Client: The target is a putative fructosamine 3-kinase from a Synechococcus species.

Target sequence: MAPALNRGGWRDDWGSAFLELRLRPQLEILDGLQLDSTDLNPLLLRLAEHLNEHQPRPALVHGDLWGGNAASLSDGRGSIFDPASWWADREVDLAMTRLFGGFGEAFRSAYREVIPDASGADDRVEIYNLYHLLNHANLFGGSYLIQCRASLKDLARRL

Starting nanobody, numbered sequentially: QVQLVESGGGLVQAGGSLRLSCAASERTFSLFAAGWFRQAPGKEREFVAAIDSSGGRTDYADSVKGRFTISRDNNKNTISLQMNSLKPEDTAVYYCAATLLWRNPGRAEEYYHWGQGTQVTVSS

Folding the sequences together gives this model.
Amino acid sequence: MAPALNRGGWRDDWGSAFLELRLRPQLEILDGLQLDSTDLNPLLLRLAEHLNEHQPRPALVHGDLWGGNAASLSDGRGSIFDPASWWADREVDLAMTRLFGGFGEAFRSAYREVIPDASGADDRVEIYNLYHLLNHANLFGGSYLIQCRASLKDLARRL
Amino acid sequence: QVQLVESGGGLVQAGGSLRLSCAASERTFSLFAAGWFRQAPGKEREFVAAIDSSGGRTDYADSVKGRFTISRDNNKNTISLQMNSLKPEDTAVYYCAATLLWRNPGRAEEYYHWGQGTQVTVSS
């Protein structure tokens, strides 16, 4: 399992891998009453199936790409640091840049000039960022639990 | 949809053994944790054993520890329950169940997919 995930051995089963490695660990830590939804299992299955259809090429992602781990140097160059790298869909990094701030449309436009958005990319942003919301809910509670509930509700409606 | 079909039930004398099998219809069954529950006539469904999606974690009801072993073969999409040293108290319909999360594996409410059951009868 782990060696395959480090090299993207999951390619045809990316949604299954995302559920198993990102979502399940966070969901198993959370107190079940805090996400008390009668439809969580059907939703998780639909999320995995949706991502399995995407079949991304594996990329070595930064893994923690938000404003606190990026800076502009005095000569105008960009810098990113403190990665939590793994082999994933490249969209995982892009999704995180939209969640916690620190990246603007100029960044995303420049990225799209190098690698255009894949079909359905906008639909996957909320799925990928659900991991970060769950992780923050486990660490900090409070408003992150509210955001998790809202995200799950929105995903259940859309998927 | 995941469909679960149990087999291997039957009549056995006390002290004997049976092996139950649960076959799943979906290739994605390797994502699921699975469990065995049982229900005797006039009783509530009770937990027997559970196994996580990889097979790395298992849990057993106290009444079956040391006698029953749950296992899985993800290549064949099957879960098995080896039942040794059977007692008349083990007589019940045995149900296979599956869920995506390993949170409270002994609670039936955590399982979303259920088989139709297989009868096990242990005679004195």
């Amino acid at each position: 399992m782990a060696p395959a995930l480090n090299r993207g051995g999951w390619r045809d089963d990316w949604g299954s891998a995302f559920l198993e490695l990102r979502l399940r660990p966070q969901l198993e830590i959370l107190d079940g009453l805090q996400l008390d939804s009668t439809d969580l299992n059907p939703l998780l299955l639909r999320l995995a199936e949706h991502l399995n259809e995407h079949q991304p090429r594996p990329a070595l992602v930064h893994g923690d790409l938000w404003g606190g781990n990026a800076a502009s140097l005095s000569d105008g160059r960009g810098s990113i640091f403190d990665p939590a790298s793994w082999w994933a869909d490249r969209e995982v990094d892009l999704a995180m840049t939209r969640l916690f701030g620190g990246f603007g449309e100029a960044f995303r436009s420049a990225y799209r000039e190098v690698i255009p958005d894949a079909s359905g990319a906008d639909d996957r942003v909320e799925i990928y960022n659900l991991y970060h919301l769950l992780n923050h809910a486990n660490l900090f509670g409070g408003s992150y639990l509210i955001q998790c509930r809202a995200s799950l509700k929105d995903l259940a409606r859309r998927l | 949809q995941v469909q679960l079909v149990e087999s291997g039930g039957g009549l056995v004398q006390a002290g004997g053994s049976l092996r139950l099998s649960c076959a799943a219809s979906e290739r994605t069954f390797s994502l699921f944790a699975a469990g065995w529950f049982r229900q005797a006539p006039g009783k509530e469904r009770e937990f027997v054993a559970a196994i996580d999606s990889s097979g790395g974690r298992t849990d057993y009801a106290d009444s079956v520890k040391g006698r029953f072993t749950i296992s899985r073969d993800n290549n064949k999409n099957t879960i098995s329950l080896q039942m040794n040293s059977l007692k008349p108290e083990d007589t019940a319909v045995y149900y296979c169940a599956a869920t995506l999360l390993w949170r409270n594996p002994g609670r039936a409410e955590e399982y979303y997919h259920w088989g139709q059951g297989t009868q096990v009868t242990v005679s004195s």

Consultant: Every structure and effect I describe comes from computer prediction rather than measurement.

Client: The first trial changes the binder's threonine 99 to valine. Thr99, in CDR3, hydrogen-bonds to the target's Asn41. Would you expect this to loosen the binder's hold?

Consultant: Yes, it is predicted to loosen, and the model cannot place the variant reliably. Valine has threonine's shape without its hydroxyl, so the lost hydrogen bond is the likely cause. Thr99 stays.

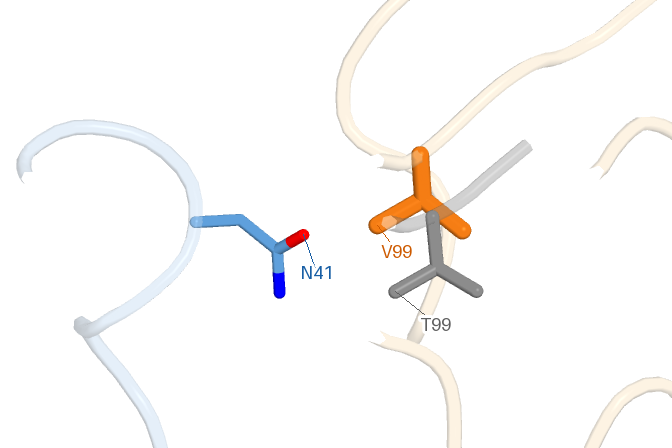
Threonine 99 to valine beside the target's Asn41, with the old side chain gray, the new one orange and target residues blue. These views use one predicted model apiece and draw its polar contacts as dashes; the discussion ignores those that don't recur across predictions.

Client: Next come leucine 31 to tyrosine and leucine 100 to arginine. Leu31, in CDR1, rests against the target's Ser16, and its backbone hydrogen-bonds to Arg24. Leu100, in CDR3, nestles among the target's Leu19, Asn41, Leu44 and Leu45, with backbone hydrogen bonds to Arg24 and Asn41. Is the pair likely to strengthen binding?

Consultant: No, it is predicted to weaken it greatly, leaving the binder's position uncertain. A charge among three leucines looks unfavorable, though this trial cannot separate the edits. Neither is kept.

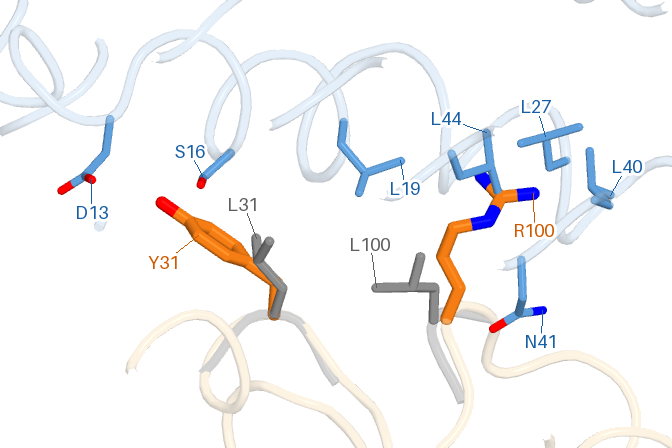
Leucine 31 to tyrosine and leucine 100 to arginine, overlaid on the earlier pose near the target's Ser16, Leu19, Asn41 and Leu44.

Client: Glu110, in CDR3, only grazes the target's Asn41. Does glutamate 110 to lysine give better affinity than the running best has?

Consultant: No, predicted affinity is poorer, with no dependable pose. So faint a contact doesn't explain the loss, although reversing the charge might disturb the loop. The edit is dropped.

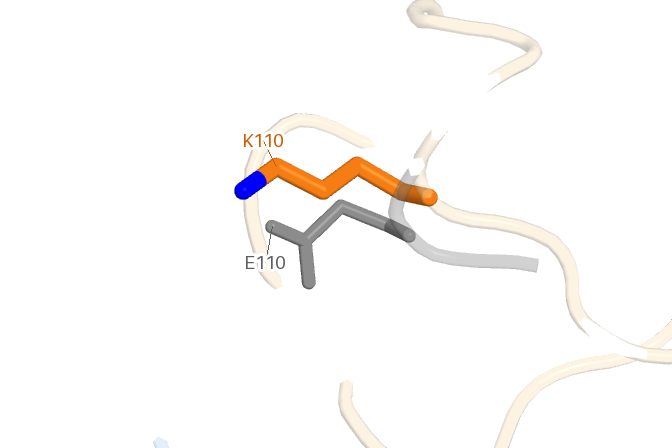
Glutamate 110 to lysine, with no target residue near enough to be drawn.

Client: Tyr112, also in CDR3, lies against the target's Asn41 and Pro42. What would you expect tyrosine 112 to serine to do to binding?

Consultant: Probably weaken it, and the modelled placement becomes unreliable. An aromatic ring offers proline a broad surface that little serine presumably cannot replace. Tyr112 remains.

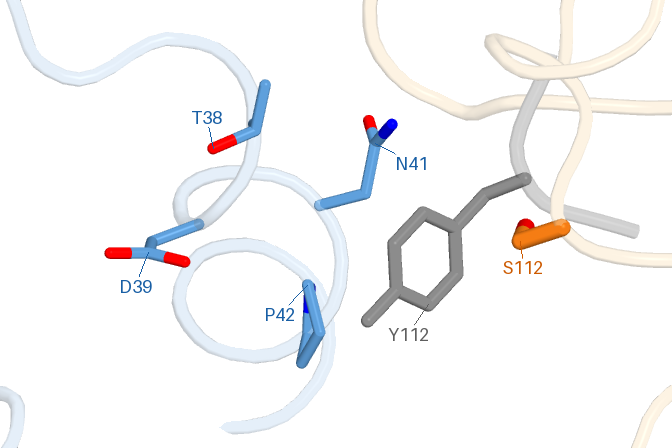
Tyrosine 112 to serine, with the target's Thr38, Asp39, Asn41 and Pro42.

Client: Should leucine 100 to threonine, in that cluster of target leucines, be considered a gain-of-binding variant?

Consultant: No, it is predicted to lose binding, and no clear pose emerges. Threonine is shorter and more polar, so it probably covers the hydrophobic patch poorly. It is set aside.

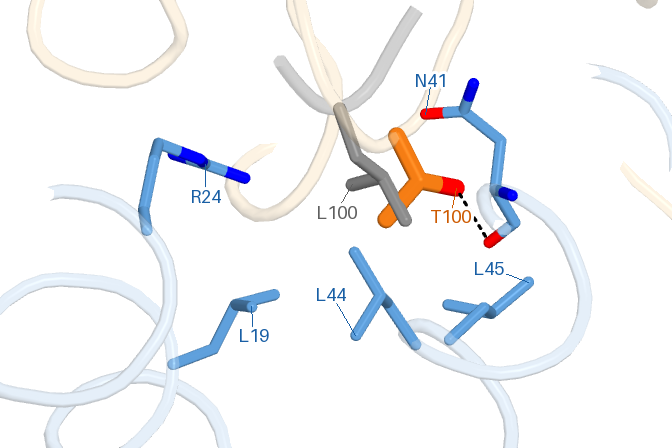
Leucine 100 to threonine amid the target's Leu19, Arg24, Asn41, Leu44 and Leu45.

Client: Take leucine 100 to glutamate with glutamate 110 to aspartate, changing both the residue on that patch and the one skimming the target's Asn41. Does the binder attach better than before?

Consultant: No, it is expected to attach far less well, and its orientation is unresolved. Burying a carboxylate among leucines is probably costly, but the shortened side chain at 110 may contribute. Both are discarded.

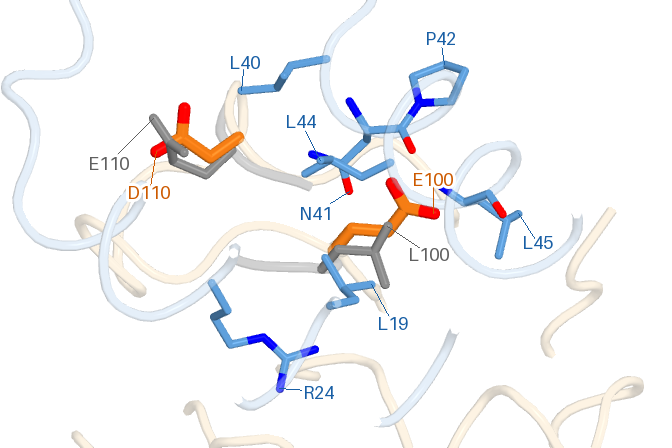
Leucine 100 to glutamate and glutamate 110 to aspartate, laid onto the earlier pose by the target's Leu19, Asn41, Leu44 and Leu45.

Client: Ser53, in CDR2, hydrogen-bonds to the target's Arg24. Would you expect serine 53 to leucine to loosen the hold?

Consultant: Yes, the predicted hold is much looser, with no trustworthy placement. Leucine's side chain cannot hydrogen-bond, which may suit it poorly to this charged surface. Ser53 stays.

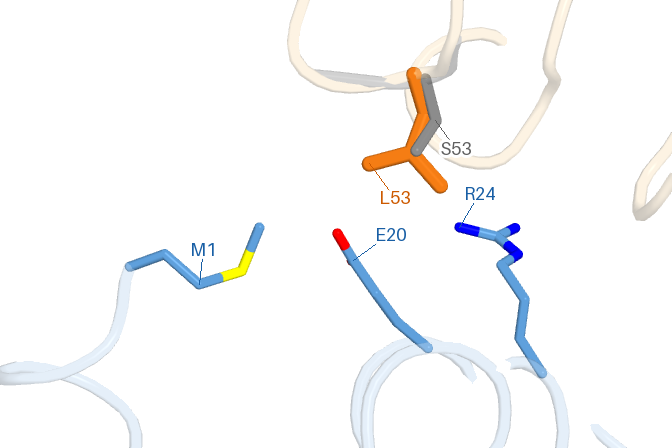
Serine 53 to leucine, superimposed on the earlier pose with the target's Met1, Glu20 and Arg24.

Client: Is leucine 31 to tyrosine alone, at the contact with the target's Ser16 and Arg24, likely to strengthen binding?

Consultant: No, it is predicted to weaken it, and the pose is doubtful. The ring may fit this spot less well than leucine. The loss is smaller than when Arg100 accompanied it, suggesting that the arginine does additional harm. Leu31 is retained.

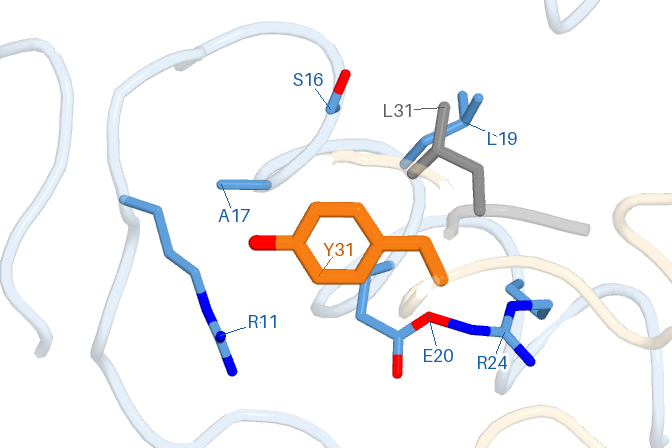
Leucine 31 to tyrosine near the target's Ser16, Leu19, Glu20 and Arg24.

Client: Serine 53 to valine with leucine 100 to arginine alters one contact with the target's Arg24 and another with its leucine patch. Does that give better affinity than the running best?

Consultant: No, computed affinity is far poorer, and the model finds no convincing arrangement. Losing a hydroxyl and putting a charge on the patch could each hurt. The starting design remains the running best.

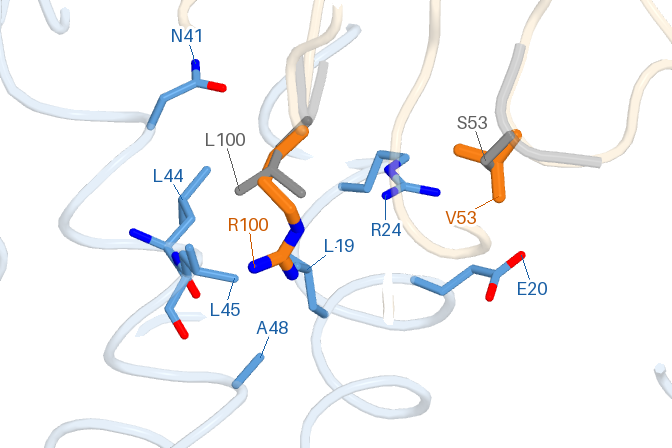
Serine 53 to valine and leucine 100 to arginine, overlaid on the earlier pose near the target's Leu19, Glu20, Arg24 and Leu44.

Client: Back to Thr99 and its hydrogen bond with the target's Asn41. What would you expect from threonine 99 to aspartate?

Consultant: Much stronger predicted binding. Asp99 keeps that bond and adds one to the target's Ser37, which the binder's Tyr112 now touches too. A carboxylate can accept hydrogen bonds from both partners, which valine could not, and that may explain the gain. This becomes the running best.

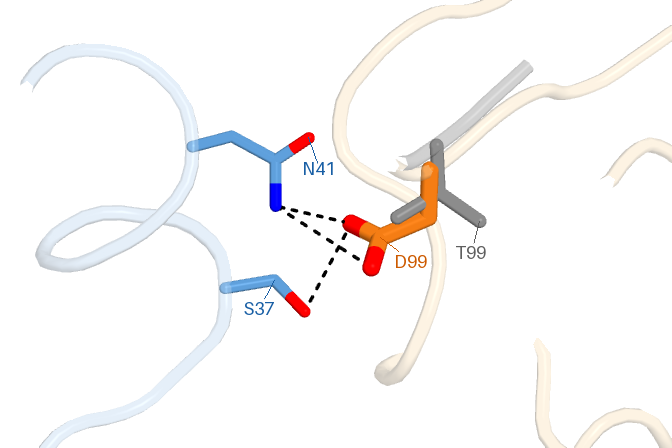
Threonine 99 to aspartate, with the target's Ser37 and Asn41.

Client: On that design, try serine 53 to asparagine and aspartate 99 to arginine. Ser53 bonds to the target's Arg24, and Asp99 to its Ser37 and Asn41. Is this a gain-of-binding variant?

Consultant: No, it shows a large predicted loss and no settled pose. Arginine is long, positive and a hydrogen-bond donor, so it probably cannot stand in for aspartate. Asparagine's share is unknown, and neither is kept.

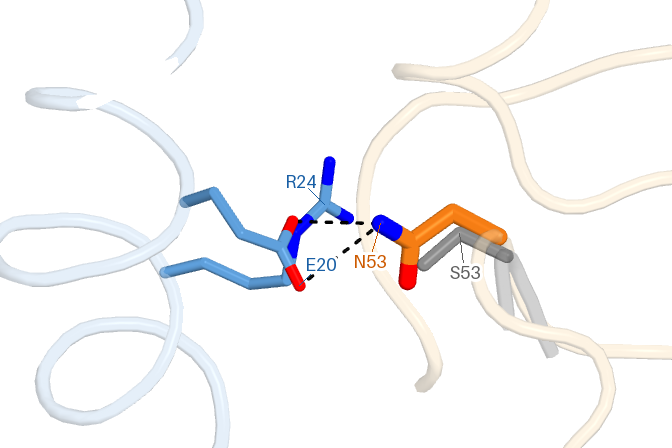
Serine 53 to asparagine beside the target's Glu20 and Arg24.

Client: Now leucine 100 to isoleucine, on the leucine patch, with arginine 103 to serine. Arg103, in CDR3, leans on the target's Glu28. Does the binder attach better?

Consultant: No, far less well in the prediction, which cannot position it with confidence. Isoleucine is hydrophobic but branches closer to the backbone, and serine removes a long positive side chain beside an acid. Either could be responsible, and both are dropped.

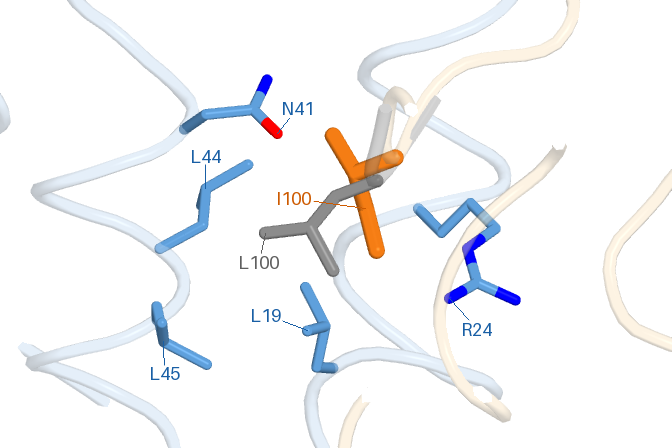
Leucine 100 to isoleucine, laid onto the earlier pose among the target's Leu19, Arg24, Asn41, Leu44 and Leu45.

Client: Consider leucine 31 to proline with leucine 101 to phenylalanine. Leu31 meets the target's Ser16 and Arg24, while Leu101, in CDR3, sits against its Arg24, Leu27, Glu28 and Leu44. Would you expect a looser hold?

Consultant: Yes, the modelled hold loosens. Pro31 keeps the backbone bond to Arg24 but loses Ser16. Phe101 keeps leucine's contacts and adds the target's Leu40, and the binder's Arg27 now touches the target's Leu45 and forms a salt bridge with its Glu49.

However, the binder's Ser53 loses its bond to Arg24, its Asp99 loses Ser37, and its Arg57 loses a salt bridge with the target's Glu28. The binder seems to shift, trading established polar contacts for less useful ones. Neither edit goes forward.

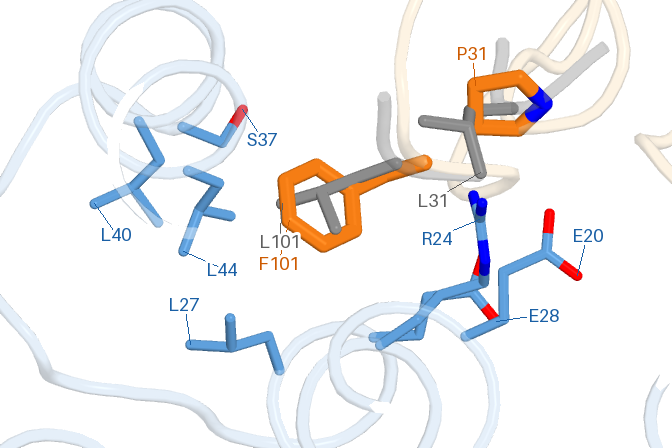
Leucine 31 to proline and leucine 101 to phenylalanine, with target residues including Arg24, Leu27, Glu28, Leu40 and Leu44.

Client: Is leucine 100 to asparagine, facing the target's Leu19, Asn41, Leu44 and Leu45, likely to strengthen binding?

Consultant: No, predicted binding is much weaker and the pose uncertain. Asparagine roughly resembles leucine in shape but is polar, so this single edit suggests that hydrophobic character matters here. Leu100 stays.

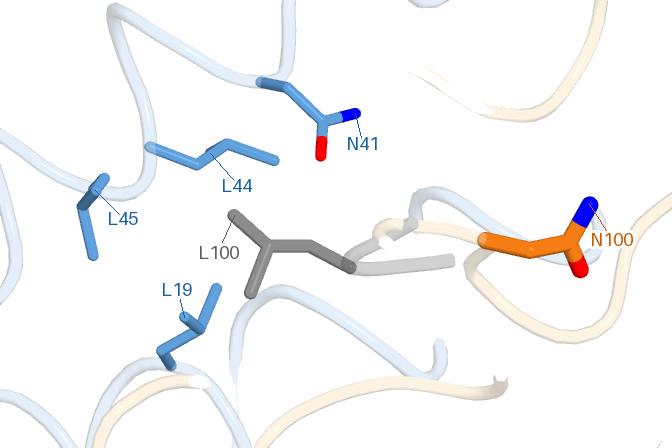
Leucine 100 to asparagine, superimposed on the earlier pose with the target's Leu19, Asn41, Leu44 and Leu45.

Client: What about leucine 100 to histidine, on the same patch, with glutamate 110 to glutamine? In the running best, Glu110's backbone hydrogen-bonds to the target's Ser37. Is affinity better?

Consultant: No, expected affinity is far poorer, with no reliable placement. Glutamine could in principle keep a backbone bond, so I suspect histidine's polar ring, although the edits aren't separated. Neither is adopted.

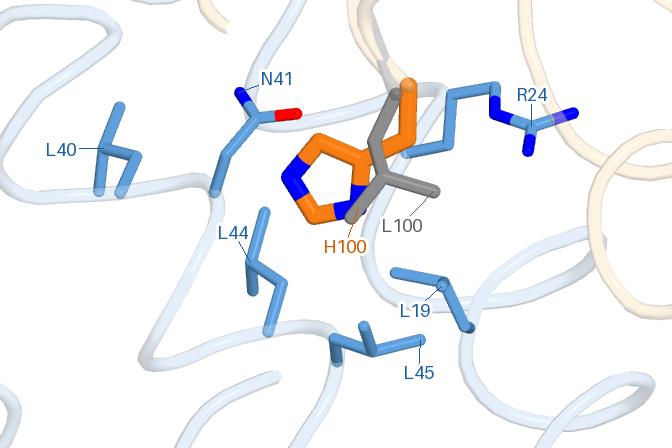
Leucine 100 to histidine, overlaid on the earlier pose near the target's Leu19, Leu40, Asn41, Leu44 and Leu45.

Client: Take serine 30 to arginine and serine 53 to tyrosine. Ser30, in CDR1, has no steady target contact, and Ser53 bonds to the target's Arg24. What would you expect them to do to binding?

Consultant: Strengthen it, according to the prediction. Arg30 forms salt bridges with the target's Asp13 and Glu20. Tyr53 lies against Arg24 and hydrogen-bonds to Glu28, so unlike leucine it offers a polar group as well as bulk. Either or both could account for the gain, and both are kept.

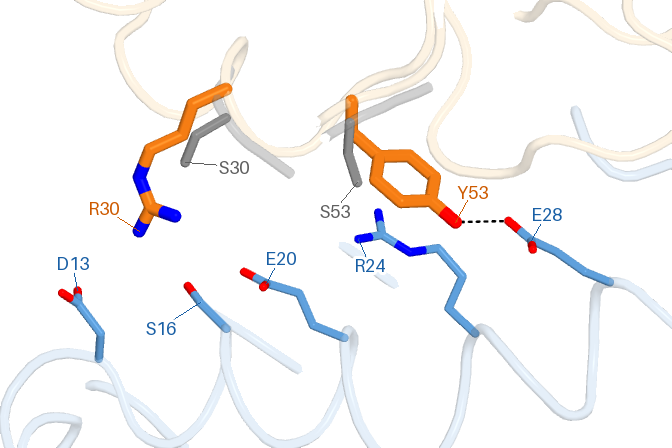
Serine 30 to arginine and serine 53 to tyrosine, with the target's Asp13, Ser16, Glu20, Arg24 and Glu28.

Client: Which design is best overall?

Consultant: That one, carrying Arg30, Tyr53 and Asp99. Its predicted binding is far better than the start's, though confidence in the interface is only moderate. Here Asp99 bonds only to Asn41, so its earlier bond to Ser37 may not be essential.

Final sequence: QVQLVESGGGLVQAGGSLRLSCAASERTFRLFAAGWFRQAPGKEREFVAAIDYSGGRTDYADSVKGRFTISRDNNKNTISLQMNSLKPEDTAVYYCAADLLWRNPGRAEEYYHWGQGTQVTVSS

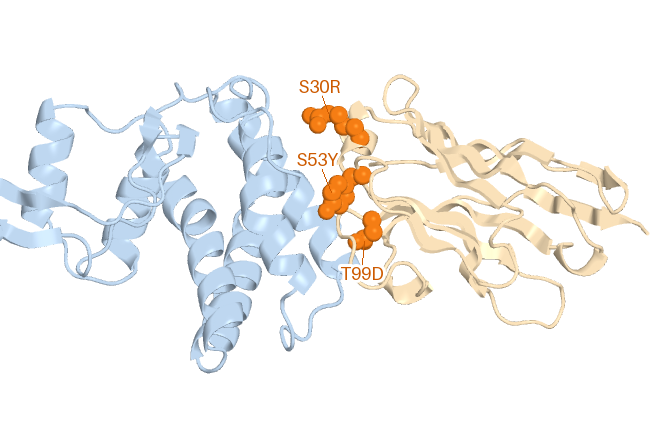
The final complex, with the target pale blue, the binder pale orange and side chains that differ from the start as orange spheres.

Client: What does this target want from a binder?

Consultant: The predictions favor a hydrophobic CDR3 core with polar contacts around it. Leu100 covers the target's Leu19 and Leu44 while its backbone bonds to Arg24 and Asn41, and every variant replacing it fares worse. Beside it, Leu101 meets the target's Arg24, Leu27 and Glu28, and the binder's Trp102 backbone and Arg103 also engage Glu28.

Near the target's Asn41, they favor a short hydrogen-bond acceptor at binder position 99, with aspartate the best tried, along with Tyr112's ring against the target's Pro42 and glutamate at 110. Elsewhere they favor leucine at 31 and, as a pair, arginine at 30 for the target's Asp13 and Glu20 and tyrosine at 53 for its Arg24 and Glu28.

They argue against polar or charged side chains at 100, purely aliphatic ones at 53 or 99, tyrosine at 31, lysine at 110 and serine at 112.